The hard part of this site on CsgC, a curli assembly protein, is that it asks for two kinds of chemistry at once. One part is an exposed strand rich in arginine, with small and greasy residues set between the charges. The other is a patch of loops and strand offering a proline, serines, asparagines and a glutamate. A binder has to pair with the strand through its backbone, answer the positive charges, and still bury enough nonpolar surface. One caveat covers everything below: both the structures and the verdicts are computed, and no experiment stands behind them.

Target, CsgC: MNVDADIQVWLETVAGTQPSVIVPYVQSAGGGPLHYEIQAVREGPQGRAVIRQGSNVTLAAGKPTALSNMAISRNSGETCDIVIFITGKEGSLPESGRSYQFPCPD

Starting binder, 70 residues: MHVEIEYDFEDFDKESEEARRFVDEVEAQLEAADSFTVIVPPAKARLIRRLMEAINAADGPYIPWTIKER

Folding the sequences together gives this model.
């Protein structure tokens, strides 16, 4: 893990949900406020969907924090990716924000 | 939290499958959303409006929504 970046991001899925419910988690040793944006894009023969959501959250130091959940369905033959953009307002990320890419679960 | 959904069909003949997916995805999001914006081609706007109206007619709290045509 990069010592200069104290933010960890991962996805968990909620078992048994239809469509699949995804819960992004963020953890930071220092905590503090951040802004996030989650974008899911699925695309297949019939068309595509883009789901975007975002909010501000204040992280407790050293504890995982659940971000807003997202629901998305995927048929076979479709591409489906999730990108989480994180920008700090104060002191979390001094540069432009970071992005974290995940495949949609299935 | 505000949710935006951009939904673009390439083939209108399969509208019922895509409509079902739209409804399922929106209903799963209702727990966390404060409001929705749905962005669709003009040809699909009437269908999406009817679907959003049906979703919000269900017994539960009203969630504000708007439609934008691209």
């Amino acid at each position: 893990m990069n010592v200069d970046a104290d933010i960890q991001v991962w996805l968990e899925t909620v078992a048994g949900t239809q469509p699949s419910v995804i819960v992004p988690y963020v953890q930071s040793a220092g905590g503090g406020p951040l802004h996030y944006e989650i974008q899911a894009v699925r695309e297949g023969p019939q068309g595509r969907a883009v789901i975007r959501q975002g909010s501000n959250v204040t992280l407790a130091a050293g504890k995982p924090t659940a971000l807003s959940n997202m629901a998305i369905s995927r048929n076979s033959g479709e591409t489906c990716d999730i990108v989480i953009f994180i920008t700090g307002k104060e002191g979390s990320l001094p540069e432009s924000g970071r992005s974290y890419q995940f495949p949609c679960p299935d | 939290m505000h949710v935006e959904i951009e939904y673009d069909f390439e083939d209108f003949d399969k509208e019922s499958e895509e409509a079902r997916r739209f409804v399922d995805e929106v209903e799963a999001q209702l727990e966390a959303a404060d409001s929705f914006t749905v962005i669709v081609p003009p040809a699909k706007a009437r269908l999406i409006r009817r679907l959003m109206e049906a979703i919000n007619a269900a017994d539960g709290p009203y969630i504000p929504w708007t439609i934008k045509e691209r």

In the starting model, the binder's first strand lies along target residues 46 to 52. Binder E4, E6, D8 and E10 make backbone H-bonds with target R52, V50, R48 and Q46, and the E4 and E6 side chains also form salt bridges with R52. Between them, binder I5 sits against I51 and Y7 against A49. The binder's first helix covers the other patch: R21 reaches S73 and E78, E25 pairs with R42, A28 touches P19, and Q29 meets A71. This design is the first parent. Each mutant below is compared with the parent of the moment.

E6F/E10S is computed to be unfavorable, so the parent stays. Binder E6 had a salt bridge with target R52. F6 keeps the backbone H-bond to V50 and rests its ring on V50, but it has no charge to offer the arginine, which may be the cost. S10 keeps the backbone H-bond to Q46, as E10 did.

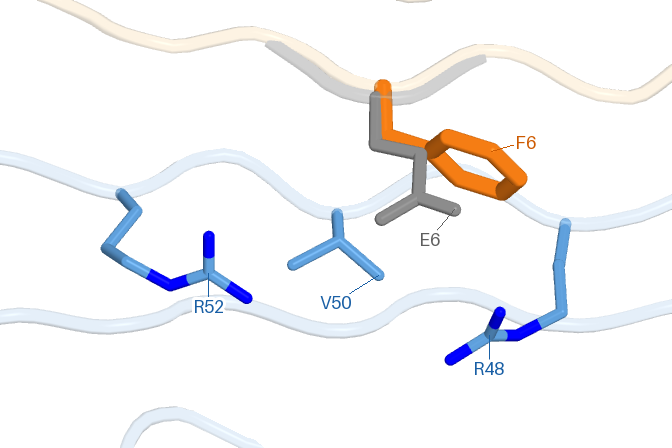
Close-up of E6F, old side chain gray and new one orange, with target residues R48, V50 and R52 in blue. Throughout, dashed lines are the polar contacts of just the one model drawn; the text counts only contacts that most of the models share.

D8N/R21Y is computed to be strongly unfavorable, and the parent is unchanged. In the parent, D8 holds a backbone H-bond with target R48, while R21 bonds with S73 and forms a salt bridge with E78. The mutant gives no reliable pose, so its new contacts can't be read. Tyrosine can't replace arginine's charge opposite E78, a plausible part of the problem, but the two substitutions can't be separated.

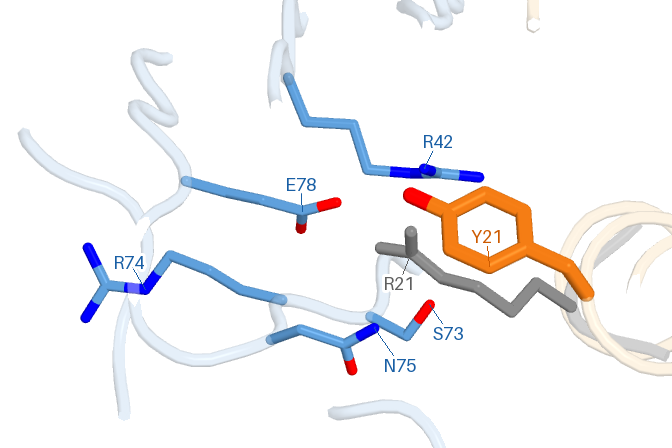
Close-up of R21Y, with the mutant laid onto the earlier design's pose, near target residues R42, S73, R74, N75 and E78.

E4W/K14N is computed to be unfavorable and isn't carried forward. E4 pairs with target R52 through both backbone and side chain. W4 keeps the backbone H-bond and spreads over R52 and Q53, and binder H2 even gains a backbone H-bond to G54. What disappears is the salt bridge, so lost charge pairing is the likeliest reason. N14 only grazes Q46, where K14 had no lasting contact.

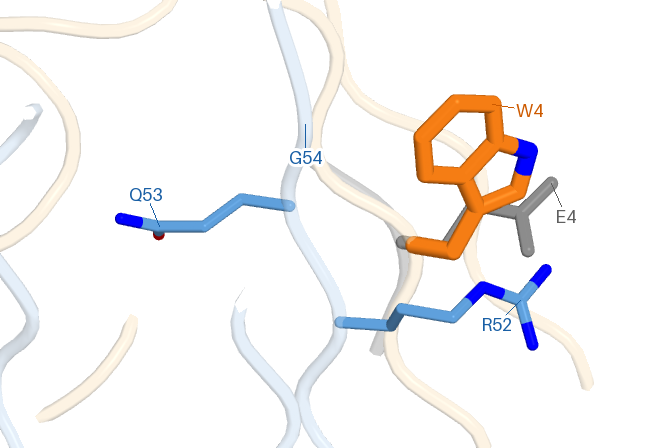
Close-up of E4W beside target residues R52, Q53 and G54.

V3M/E10N is computed to be unfavorable, so the parent stays again. The contacts say little about why. M3 brushes I51, R52 and Q53 just as V3 did, and N10 keeps the backbone H-bond to Q46. Binder Q29 loses its H-bond to the backbone of A71, but that is thin evidence for a cause.

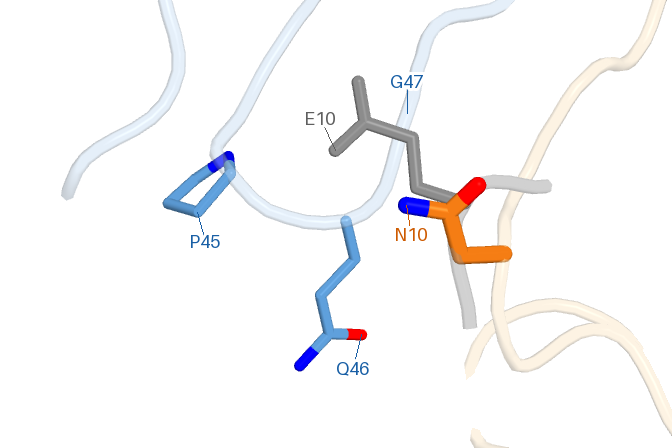
Close-up of E10N beside target residues P45, Q46 and G47.

E10P/A32Q is computed to be favorable and becomes the new parent. P10 gives up the backbone H-bond to target Q46 and now only grazes it. At the far end of the helix, A32 had no lasting contact, whereas Q32 lies against S68 and N69 and H-bonds with both the backbone and side chain of N69. A polar amide suits that polar spot, which probably helps. Binder D24 also settles against P19, while E17 loses its H-bond to N75 and Q29 its H-bond to A71. The share owed to each substitution is unknown.

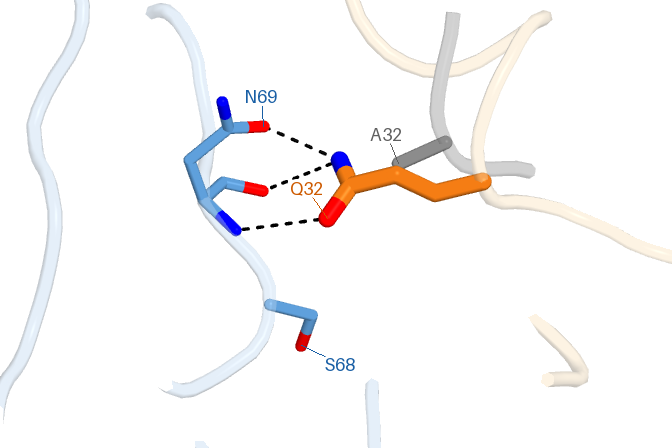
Close-up of A32Q beside target residues S68 and N69.

V3I/E27R/I67V is computed to be favorable, and all three substitutions go into the parent. The contacts don't explain it. I3 touches I51, R52 and Q53 as lightly as V3 did, and positions 27 and 67 have no lasting target contact before or after. Elsewhere, A28 rests on P19 again, R21 no longer lies against R42, and E25 loses its H-bond to the S73 side chain. The gain belongs to the trio, not to any one member.

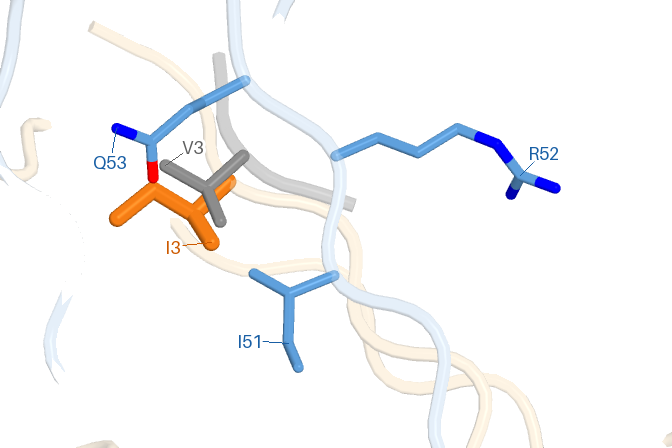
Close-up of V3I beside target residues I51, R52 and Q53.

I5M/E18Y/R21H is computed to be strongly unfavorable, and the parent stands. M5 still covers target I51. Y18 gains contact with Q46, including an H-bond to its backbone, but binder F9 loses its hold on Q46 and G47. H21 keeps touching S73 and H-bonds with N75, yet the salt bridge to E78 and the H-bonds to S73 are gone. Losing the arginine's charge pairing is a reasonable suspect, though three changes arrive together.

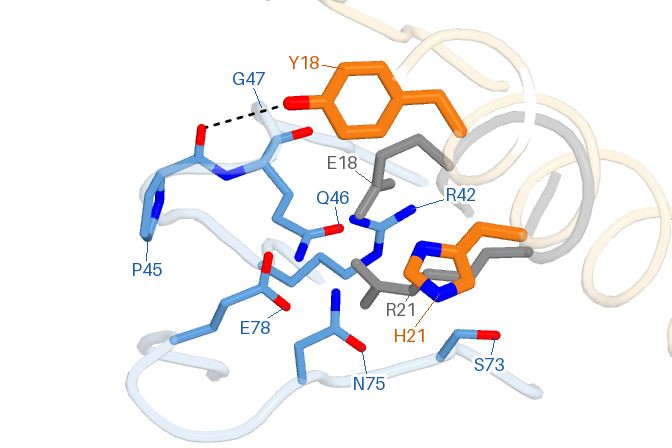
Close-up of R21H and E18Y, with target residues including Q46, G47, S73, N75 and E78.

I3T/Y7D/D24E is computed to be strongly unfavorable and is dropped. The binder settles in a different pose, and none of the three new side chains keeps a lasting target contact. In the parent, Y7 covers A49 and H-bonds with R42, D24 rests on P19, and I3 touches the strand lightly. Aspartate is a poor swap for a side chain covering an alanine, so Y7D may contribute, but the shifted pose prevents a firm assignment.

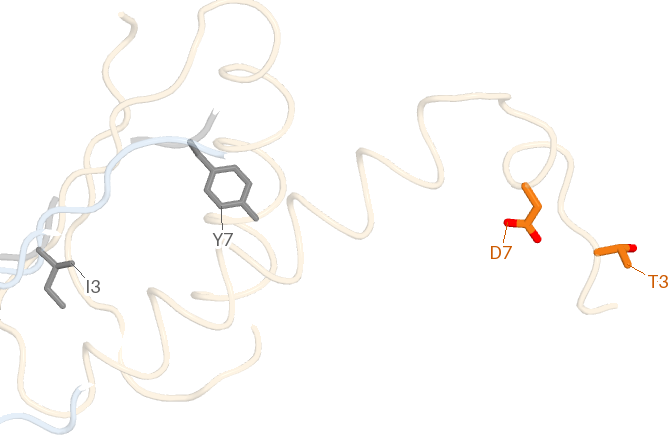
Close-up of Y7D and I3T, with the old binder laid onto the new pose and no target residue close enough to be drawn.

E17D/E25D is computed to be unfavorable, leaving the parent as it was. D25 keeps the salt bridge with target R42 and touches I51, but loses I72, S73 and the H-bond to the S73 backbone. Its side chain is one carbon shorter, which probably limits what it can cover. D17 loses a faint contact with N75, and binder D24 and A28 both come away from P19.

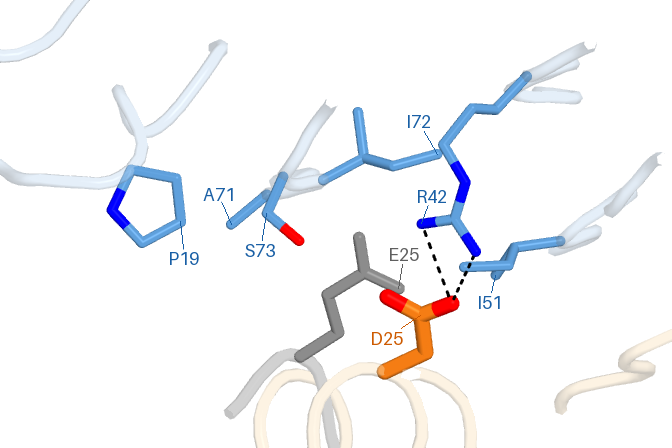
Close-up of E25D beside target residues P19, R42, I51, A71, I72 and S73.

D13S/A57E is computed to be neither favorable nor unfavorable, and the parent is kept. Neither position has a lasting target contact before or after, which fits the flat result.

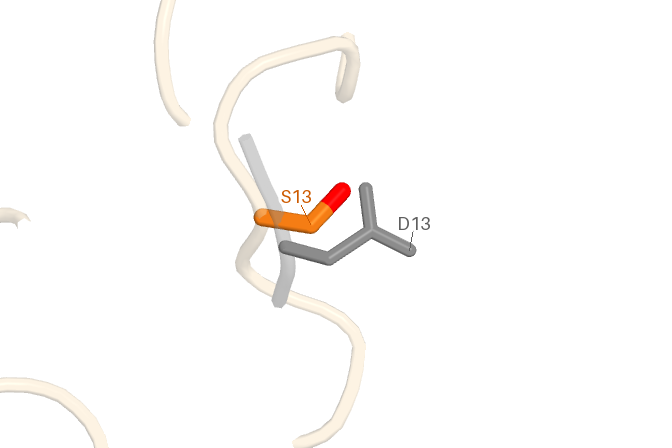
Close-up of D13S, with no target residue close enough to be drawn.

H2L/I5L is computed to be unfavorable and isn't kept. L2 gains a backbone H-bond to target G54, where H2 only skimmed R52 and Q53, and L5 still covers I51. The losses are on the helix: R21 drops its salt bridge with E78, E25 leaves I72, and A28 leaves P19. New H-bonds from R21 to N75 and from Q29 to Q53 evidently don't make up for that. Why changes on the strand would disturb the helix isn't clear from the contacts.

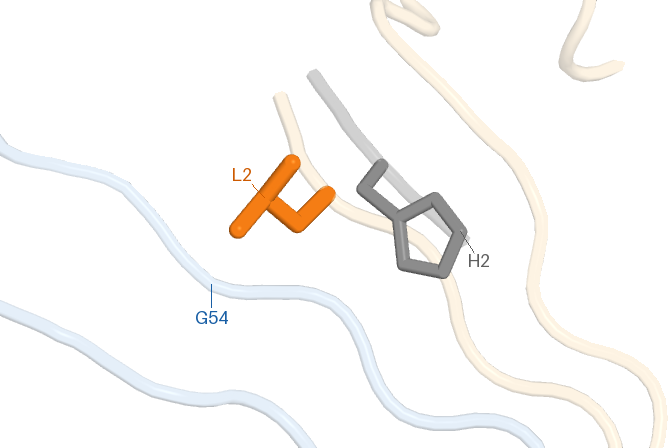
Close-up of H2L beside target residue G54.

M1R/F9M is computed to be strongly unfavorable, so the parent stays. F9 covers target Q46, G47, R48 and A49, while M9 only grazes Q46. Methionine lacks the broad aromatic ring, a likely part of the loss. R1 H-bonds with Q53 and still touches S68, so that end keeps its contacts. Binder Y7 loses its H-bond to R42, and Q29 and Q32 lose theirs to the N69 backbone.

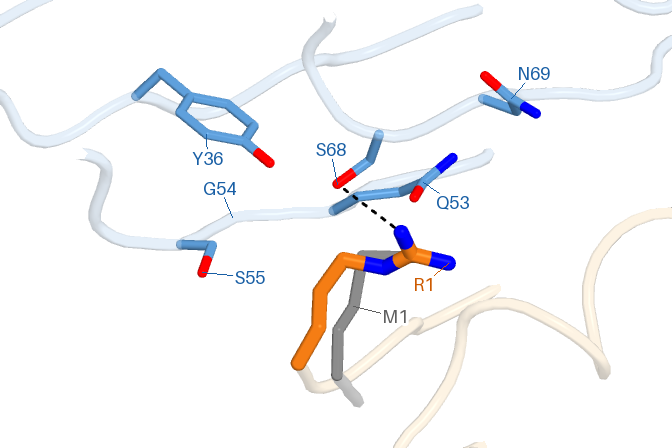
Close-up of M1R, with target residues including Q53, G54, S68 and N69.

Y7L/I63V is computed to be favorable and becomes the new parent. L7 still covers target A49 but gives up the tyrosine's H-bond to R42. A purely nonpolar side chain may simply suit the alanine better. Position 63 touches nothing on the target in either version, and Q32 loses some contact with N69. The two substitutions weren't tested apart.

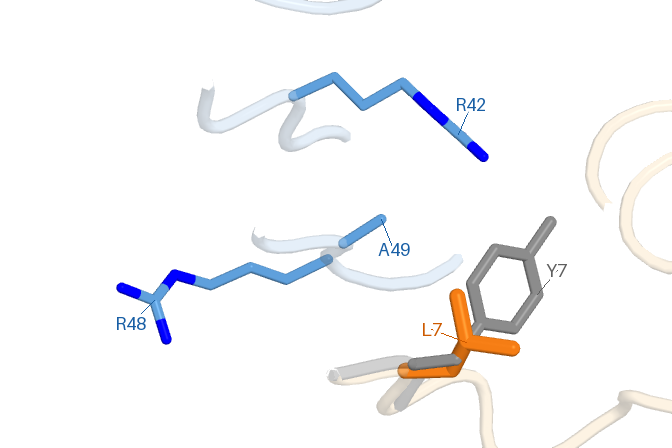
Close-up of Y7L beside target residues R42, R48 and A49.

R21K/Q32L is computed to be strongly unfavorable, and the parent holds. K21 keeps its positive charge and still touches S73 and N75, but the H-bonds to S73 and the salt bridge with E78 vanish. L32 lies against N69 without the H-bond Q32 made to its backbone. Lysine has fewer H-bonding groups than arginine, and leucine's side chain has none, so lost polar contacts are a fair guess at the cause.

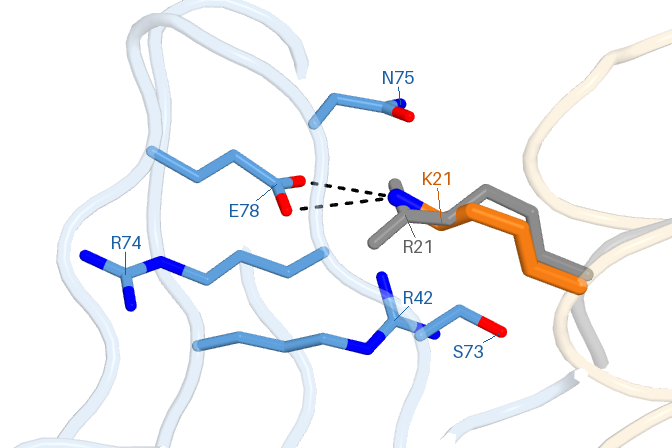
Close-up of R21K beside target residues R42, S73, R74, N75 and E78.

E18Y/Q32E is computed to be strongly unfavorable and isn't carried forward. Y18 looks productive, lying against target Q46 and G47 and H-bonding to the backbones of R48 and A49. But binder F9 loses Q46, G47 and R48, so the bulky tyrosine may be taking over its surface. E32 only grazes N69, without Q32's H-bond.

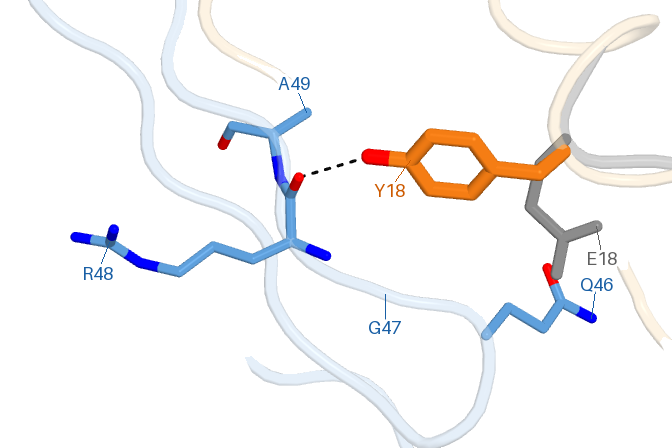
Close-up of E18Y beside target residues Q46, G47, R48 and A49.

M1Q/E6P/A28E is computed to be strongly unfavorable, and the parent is retained. The model gives no reliable pose, so only the old contacts are informative: M1 against target Q53 and S68, E6 in a backbone H-bond with V50, and A28 against P19. Proline is a poor fit for a strand that pairs through its backbone, so E6P is a natural suspect, but nothing isolates it.

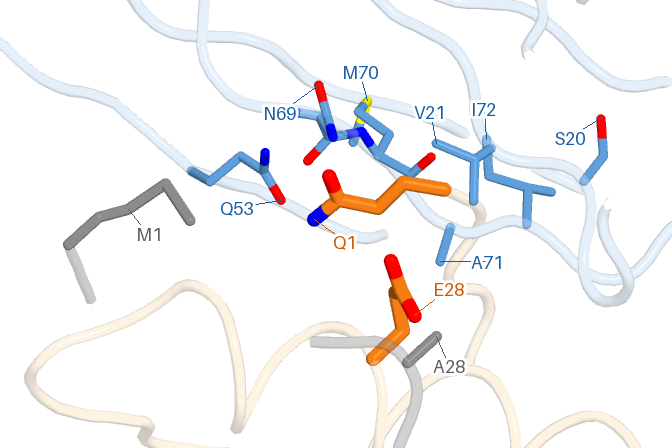
Close-up of M1Q and A28E, with the mutant laid onto the earlier design's pose, near target residues including Q53, N69, A71 and I72.

That leaves the Y7L/I63V parent as the best design overall. It carries V3I, Y7L, E10P, E27R, A32Q, I63V and I67V, and is computed to be strongly favorable compared with the start.

Final binder: MHIEIELDFPDFDKESEEARRFVDEVRAQLEQADSFTVIVPPAKARLIRRLMEAINAADGPYVPWTVKER

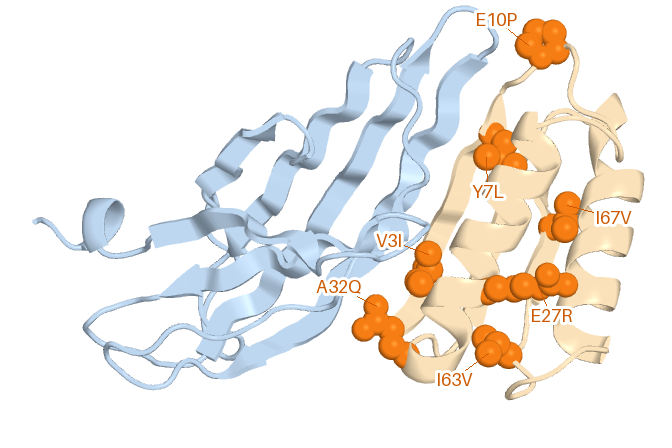
The whole final complex, target pale blue and binder pale orange, with the side chains that differ from the start shown as orange spheres.

So what does this target want, as far as the predictions go? Along its arginine-rich strand, they favor a binder strand that keeps its backbone pairing and carries acid at position 4, facing R52. Glutamate also remains the best choice seen at position 6, where phenylalanine and proline both appear in unfavorable mutants. Between the acids, nonpolar side chains do the covering: isoleucine at 5 over I51, leucine at 7 over A49, and phenylalanine at 9 across Q46 to A49. Avoid a charge at 7, and be wary of tyrosine at 18, since F9 loses contacts both times it appears.

On the helix, arginine at 21 looks hardest to replace. Tyrosine, histidine and lysine all sit in strongly unfavorable mutants, though never alone. Glutamate at 25 answers R42 and reaches S73, and aspartate seems too short. Small alanine at 28 fits against P19, and glutamine at 32 suits N69 better than leucine or glutamate appears to. Proline is accepted at 10, in a favorable pair, but that is no license to put it mid-strand. Since nearly every verdict covers several substitutions at once, treat these as preferences to test singly, not rules.